The target, a bacterial D,D-heptose 1,7-bisphosphate phosphatase, poses a mixed chemical problem. Its binding site sets greasy and aromatic side chains (I13, L104, L119, W130, F145) among acids (E9, D12, E14, D94, E97), with a basic residue, R140, at one side. It also has a strand, G117 to N121, whose backbone is open to pairing. A binder must cover the greasy parts, answer the charges and keep its own strand in register. Every structure and every binding outcome described here is computed from models of the two proteins together; none is a measurement.

Target sequence: MYNMWGESEVKDIEQGSPDQILDRNQLNKKYSKPLIAIDRDGVLIECNGNIKNTDQFVPIAGSIEAISMIRSKGYKLAIIFDQPGISKNELTIDQVEEMNAYMLNLFGEAGCPSIDGILYNASDSKDDPWSKPKPLMFYRLRDEFKVPIKGGYYVGDRLIDAKMADKAKLKPILVKTGKFSEDEKKFNSYSNRPLKKKTKTYNNLLDFAKALP

The binder is a 68-residue miniprotein. Its strand 4 pairs with the target's strand, strands 1 to 3 face the target's helices, and a C-terminal helix lies near target residues V10 and E14.

Starting binder sequence: MLRRRLLRVYTHRDRRGDTITIYIYFVRFKDIYFITVEYRKLDKNGKERERYGLTIPSVSRRLLRRLL

Modelled complex:
Amino acid sequence: MYNMWGESEVKDIEQGSPDQILDRNQLNKKYSKPLIAIDRDGVLIECNGNIKNTDQFVPIAGSIEAISMIRSKGYKLAIIFDQPGISKNELTIDQVEEMNAYMLNLFGEAGCPSIDGILYNASDSKDDPWSKPKPLMFYRLRDEFKVPIKGGYYVGDRLIDAKMADKAKLKPILVKTGKFSEDEKKFNSYSNRPLKKKTKTYNNLLDFAKALP
Amino acid sequence: MLRRRLLRVYTHRDRRGDTITIYIYFVRFKDIYFITVEYRKLDKNGKERERYGLTIPSVSRRLLRRLL
């Protein structure tokens, strides 16, 4: 009944990049290095609130190049972010999915034909089990995309991002873009010394990407 | 520009009375094709407990034909 329609979609995918037809085992073999999970806002793009169109989707200088560099070095790569505006009825799933598609297209234009996936939390509940610094998003990412997270990295711009990574035993990375300056004093405080010792900081995502082996 | 086609809807009620609904879409954007998944969990009173989305930019030919 829908076989003819399905054949058309399969042909479209087969005409795309080689990475698009790989199964998860093949993808994990091709990109064999640890996971690098990256927050969207303040790391990849400027923090512009609820991003509803491409004018509001503003890449931070060098961030798209950084994605291409990370992937070309053989790392597993995922984007994760919070979008509570969906459940607050401030924007739609269609708007978020269009921005995700736009982001993937920018990666492709920069020579990154694939990433392992994008995961976003759309809940606005304060009792949300997904709320930072609870590490549930990493476990969901692992299970949904079939990528190991052990030995991986999480790149954020806020102190709470580093706390979330540490709770999941991921290596916390903070970039000094986005809202890092708002947390900098607290991050450098005595009470956060153990976390700071585990956390590497970089001026931006591109500097992190360049530092990767 | 974004073209999204619903492929599957799965609904499951767990032992707590929570309703889990999963929507699976085929998506085309320019020359990029991928699968998206929307997950929503409502408790027995209709309150949203969890909601998340996935974009899966690489799917095996075998899985895709099973979904389509």

The first mutant combines F29I, in strand 2, with L64D, in the C-terminal helix. The pair is predicted to be unfavorable for binding. In the starting design, F29 lies against the target's A101, Y102 and N105, while L64 covers V10 and I13. I29 keeps only A101, D64 finds no stable partner, and the whole pose shifts. A likely reason is lost greasy cover, though the two substitutions cannot be separated. The starting design remains the working design.

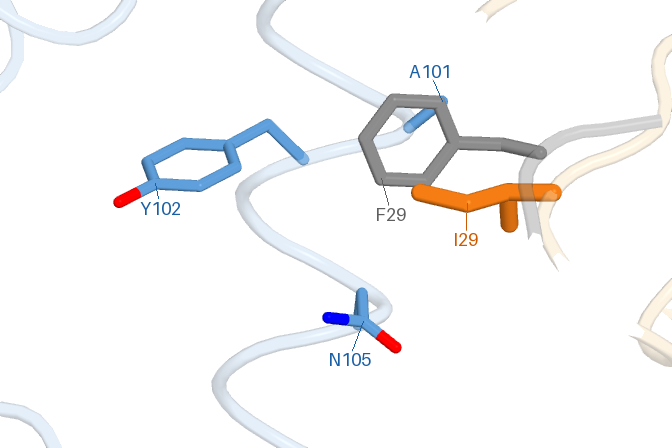
F29I beside target residues A101, Y102 and N105, with the old side chain gray, the new one orange and the target blue. These views use one predicted model apiece and draw its polar contacts as dashes; the text follows the consensus of the predictions, so the two can differ.

The next mutant carries Y33P in strand 3, E50R in strand 4, and L64F and R65E in the helix. With these applied, binding to the target is presumably much reduced. E50 forms a salt bridge with the target's R140; R50 puts like charge there, though it still packs on W130. R65 loses its salt bridge with E14 on becoming glutamate, P33 loses Y33's backbone hydrogen bond to Q20, and F64 moves from V10 and I13 to W5. Charge reversal at two positions plausibly contributes. Nothing is carried forward.

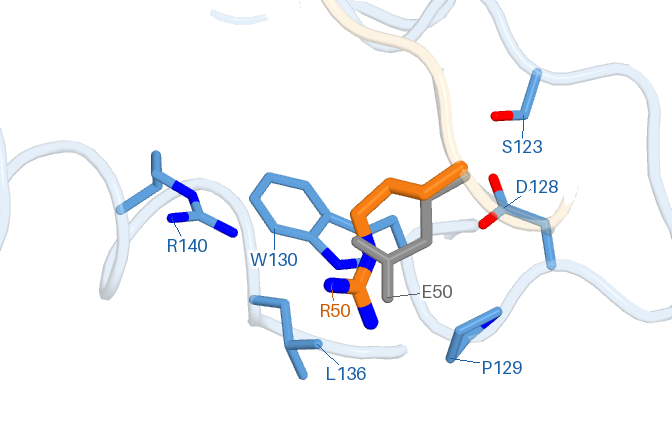
E50R near target residues W130 and R140.

R51L and T55R both fall in strand 4, and together they are expected to weaken binding severely. R51 packs on the target's I86 and A122 and pairs through its backbone with A122 and S123. T55 pairs with I118 and hydrogen-bonds to E97. The model of this mutant is too uncertain to show where L51 and R55 go, so the contacts offer no explanation. The working design is unchanged.

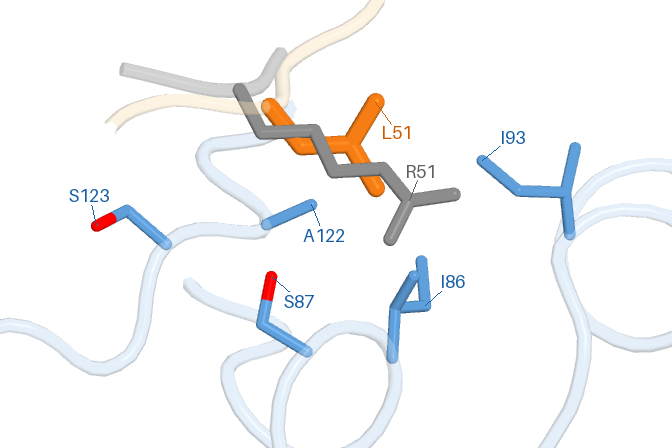
R51L beside target residues I86, A122 and S123, with the mutant laid onto the earlier pose.

Another mutant joins F29Y with R51H. The computed verdict is beneficial, and both substitutions enter the working design. Y29 touches the same three target residues as F29 did: A101, Y102 and N105. H51 keeps its packing and backbone pairing with A122 but gives up I86 and S123. No contact is gained at either position, so the listed contacts do not account for the improvement.

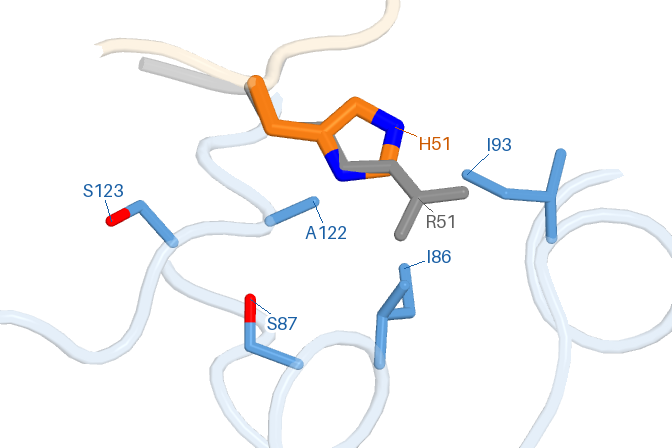
R51H beside target residues I86, A122 and S123.

F26R, in strand 2, is tried with S60R, in the loop before the helix. The pair appears inconsequential for binding, as far as the prediction can tell. F26 rests on the target's E9 and I13, whereas R26 has no stable contact. S60 packs on D23; R60 instead brushes F145 and K146. The pose shifts, bringing the binder's Y10 and H12 against W5, and these new aromatic contacts may offset the losses. The working design stays as it was.

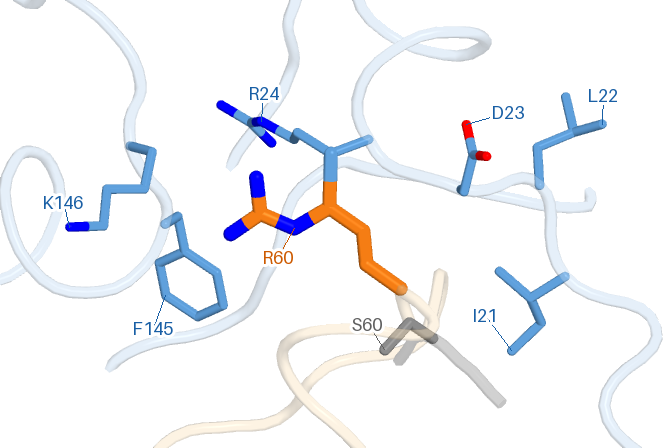
S60R near target residues D23, F145 and K146.

Four substitutions follow: R13K in strand 1, Y33E in strand 3, Y52W in strand 4 and V59A in the adjoining loop. Binding to the target is predicted to be unchanged, tentatively. W52 still covers L119, W130 and R140 but lacks Y52's hydrogen bond to E144. E33 loses contact with D12, I13 and Q20, and A59 loses its backbone pairing with Q20. Position 13 touches nothing before or after. A new salt bridge from the binder's K47 to D127 may compensate in part. None of the four is kept.

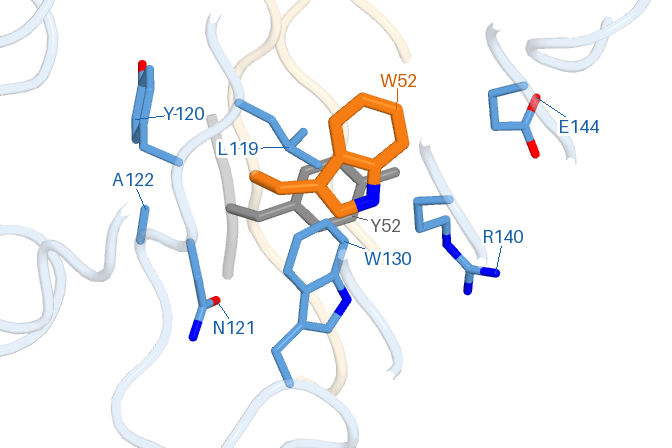
Y52W beside target residues L119, W130, R140 and E144.

R28I, I32V, L54Q and P57T alter strands 2, 3 and 4 and the loop beyond. As a set they are predicted to be strongly unfavorable for binding. R28 makes a salt bridge with D12, which I28 cannot; it packs on W5 instead. V32 loses I32's packing on L104 and N105. Q54 keeps L119 and F145 but not E144, and T57 trades G117 for L104 and a hydrogen bond to the backbone of I115. The salt bridge between E50 and R140 also disappears. Lost charge pairing is a reasonable suspect, but no single substitution can be blamed. The working design stands.

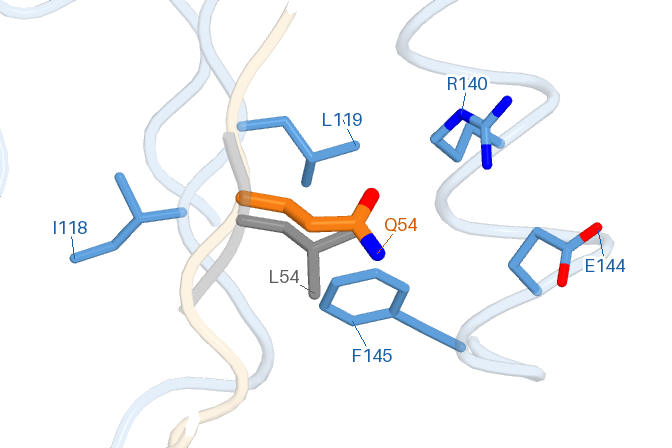
L54Q beside target residues L119, E144 and F145.

L2I, R28H, Y29F and R61Y come next, in strands 1 and 2 and the helix. With them applied, binding is presumably reduced by a large margin. I2 holds E97 and E98 and adds A101, and F29 retains all of Y29's neighbors. The visible losses are ionic: H28 no longer reaches D12, and Y61 packs on E14 where R61 forms a salt bridge. This again suggests, without proving, that the acidic patch favors arginine. The set is dropped.

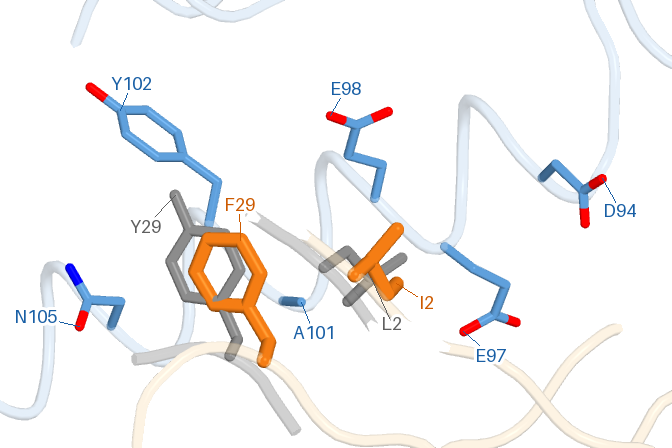
Y29F and L2I near target residues E97, E98, A101, Y102 and N105.

I32Y in strand 3 and S60Y in the loop are expected to weaken binding greatly. I32 packs on L104 and N105; Y32 keeps only N105, perhaps because its larger, more polar side chain suits the leucine less well. Y60 actually gains neighbors, touching L22 and R24 as well as D23, so a higher contact count does not rescue this mutant. The working design is retained.

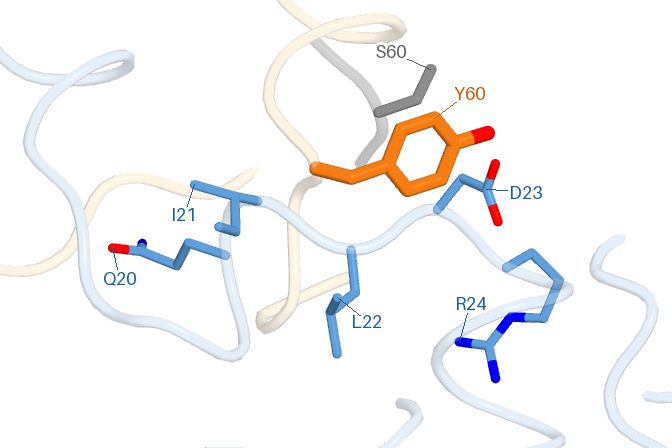
S60Y beside target residues L22, D23 and R24.

H51P and G53A both sit in strand 4, where H51 pairs through its backbone with the target's A122 and G53 with Y120. The computed verdict is strongly detrimental. The new pose cannot be trusted in detail, so any account is tentative, but proline lacks the backbone hydrogen that strands use in pairing, and is a plausible cause. A53 is not tested apart from it. Neither substitution is kept.

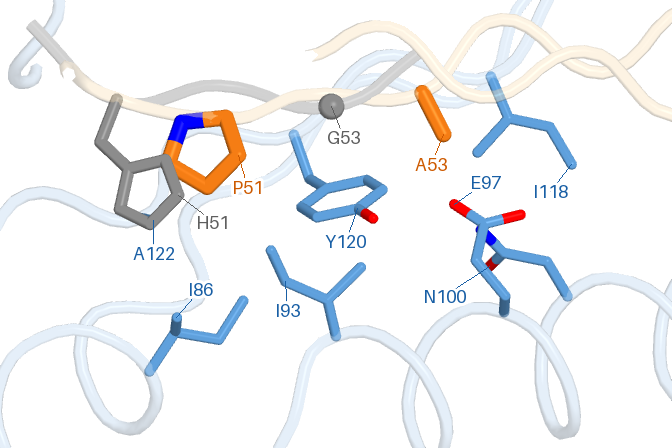
H51P and G53A beside target residues Y120 and A122.

F26I, Y33R, S58P and S60T appear highly detrimental to binding in the prediction. S58 hydrogen-bonds to the backbone of D19 and L22; P58 has no side-chain group able to do so, and packs on L27. I26 keeps I13 but not E9, and T60 still meets D23. R33 even gains a hydrogen bond to the backbone of D12. The loss at position 58 may matter most, yet the set does not isolate it. The working design does not change.

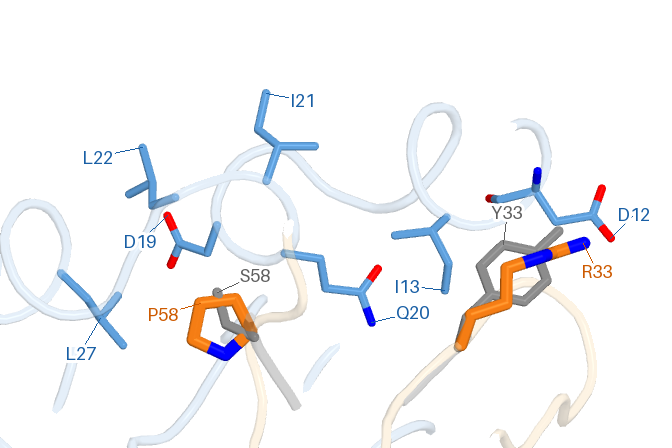
S58P and Y33R near target residues D12, I13, Q20, L22 and L27.

L2F and H12Y in strand 1, G53I in strand 4 and S58N in the loop make up another mutant. Binding to the target is predicted to be improved, tentatively, and all four substitutions join the working design. F2 holds E97 and E98 and adds A101. I53 keeps the backbone pairing with Y120 and also packs on it. N58 preserves the hydrogen bond to the backbone of L22 while losing D19, and position 12 has no stable contact either way. Added greasy surface at positions 2 and 53 is a likely help, though the credit cannot be divided.

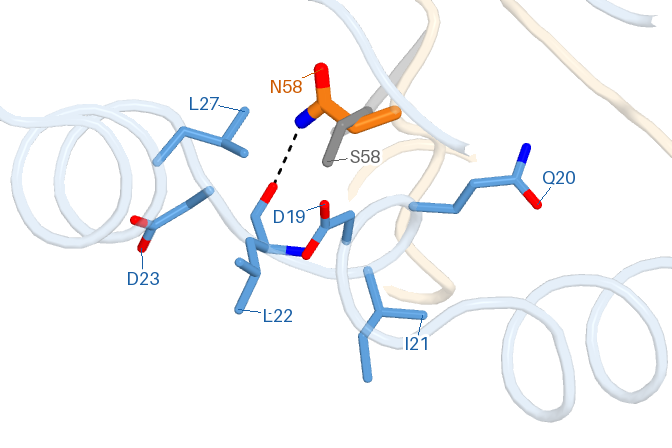
S58N beside target residues D19, Q20 and L22.

T11Q in strand 1 and I32L in strand 3 are predicted to be neutral for binding. L32 packs on L104 and N105 just as I32 does, which fits an exchange of two greasy side chains of equal size. Position 11 touches nothing in either form. The pose shifts and a few contacts elsewhere lapse, including F2 with A101. The working design is kept.

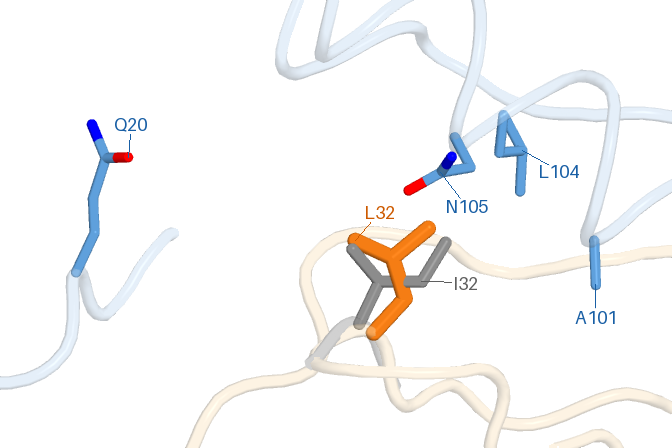
I32L beside target residues L104 and N105.

I32T, Y33R and T36E in strand 3 are combined with L68I at the C-terminus. With these applied, binding is presumably much reduced. T32 keeps L104 but loses N105. R33 again bonds to the backbone of D12 but gives up I13, while I68 packs on G6. E36 sits against the target's E97, and that like-charge contact is a probable liability. A new salt bridge between R5 and E9 does not make up the difference. None of the four is adopted.

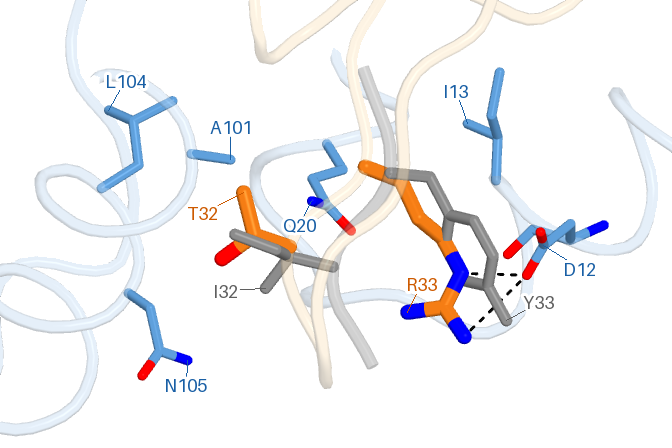
Y33R and I32T near target residues D12, I13, Q20, L104 and N105.

F34Y in strand 3, L54V and T55V in strand 4, and L68Q at the C-terminus are expected to leave binding as is. Y34 keeps A101 and L104 and adds hydrogen bonds to E97. V54 still covers L119 and F145, and V55 maintains both packing and backbone pairing with I118. Q68, like L68, makes only slight contact. Preserved greasy cover fits the flat result. The working design remains.

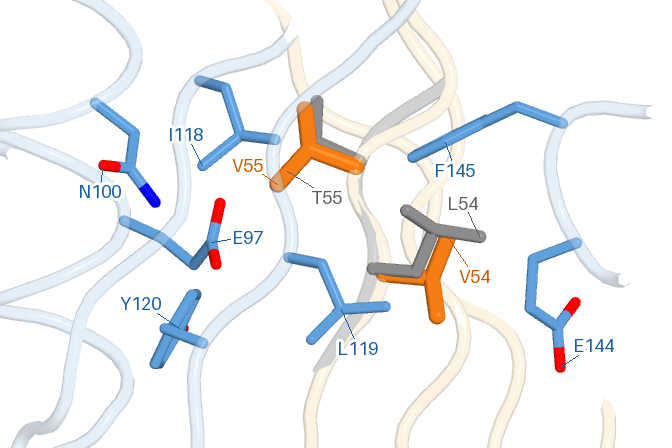
T55V and L54V beside target residues I118, L119, E144 and F145.

F34Y and L68Q appear again, now with Y52W and L54A in strand 4. The computed verdict is inconsequential. A54, a much smaller side chain, loses L119 but still meets F145. W52 leaves W130, keeps R140 and gains F145, which may cover part of that gap. Y34 hydrogen-bonds to the backbone of A101. No substitution is carried forward.

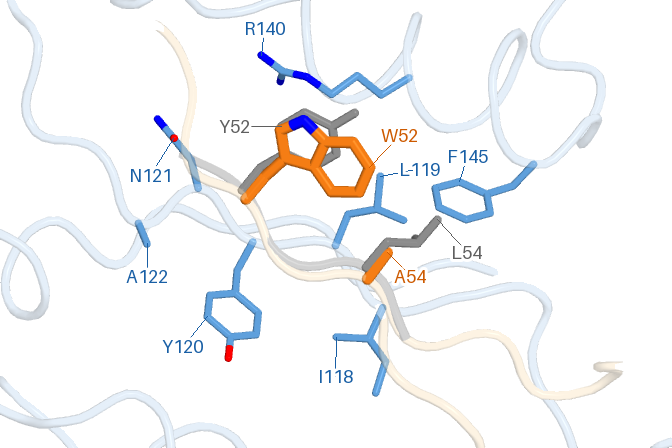
Y52W and L54A beside target residues L119, R140 and F145.

Y29F, F34W, E38M and E50D, spread over strands 2, 3 and 4, together appear severely detrimental to binding, by prediction. D50 keeps the salt bridge with R140 but, being shorter, loses E50's contacts with W130. F29 loses Y102, W34 holds A101 and L104, and M38 gains W5. The pose shifts, and R4 loses D94. The shortened acid is one candidate cause among several. The working design is left as it stands.

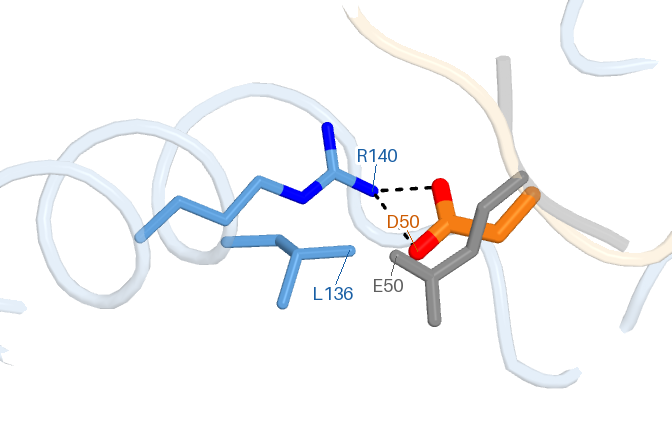
E50D near target residues L136 and R140, with the old binder laid onto the new pose.

The best design overall therefore carries L2F, H12Y, F29Y, R51H, G53I and S58N, and is predicted to bind better than the starting design.

Final binder sequence: MFRRRLLRVYTYRDRRGDTITIYIYFVRYKDIYFITVEYRKLDKNGKEREHYILTIPNVSRRLLRRLL

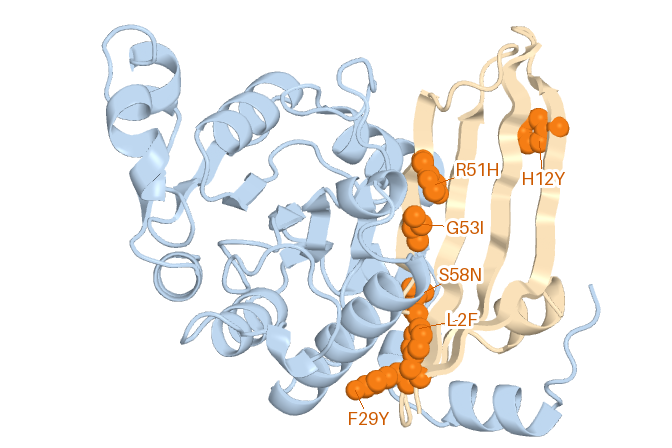
The whole final complex, with the target pale blue, the binder pale orange and the side chains that differ from the start as orange spheres.

What this target wants, so far as the predictions show, is a strand that pairs cleanly, flanked by greasy cover and well-placed charge. On the binder, positions 51, 53 and 55 pair with the target's A122, Y120 and I118. The predictions favor histidine at 51, isoleucine at 53, and threonine or valine at 55; proline at 51 and arginine at 55 appear only in mutants that fare far worse.

Position 32 wants isoleucine or leucine against L104 and N105, since valine, threonine and tyrosine all occur in poor sets. Position 29 favors an aromatic residue, with tyrosine in the best design, and position 2 favors phenylalanine. Position 54 tolerates valine and even alanine, but glutamine occurs in a poor set.

For charge, the safer choices are arginine at 28 and 61, facing the target's acids, and glutamate at 50, facing R140 and W130. Acid beside E97 is best avoided. At 58, a small polar side chain that can reach the backbone of L22 is favored over proline. Most of these substitutions were tried in groups, so each preference is a lead to test singly, not a settled rule.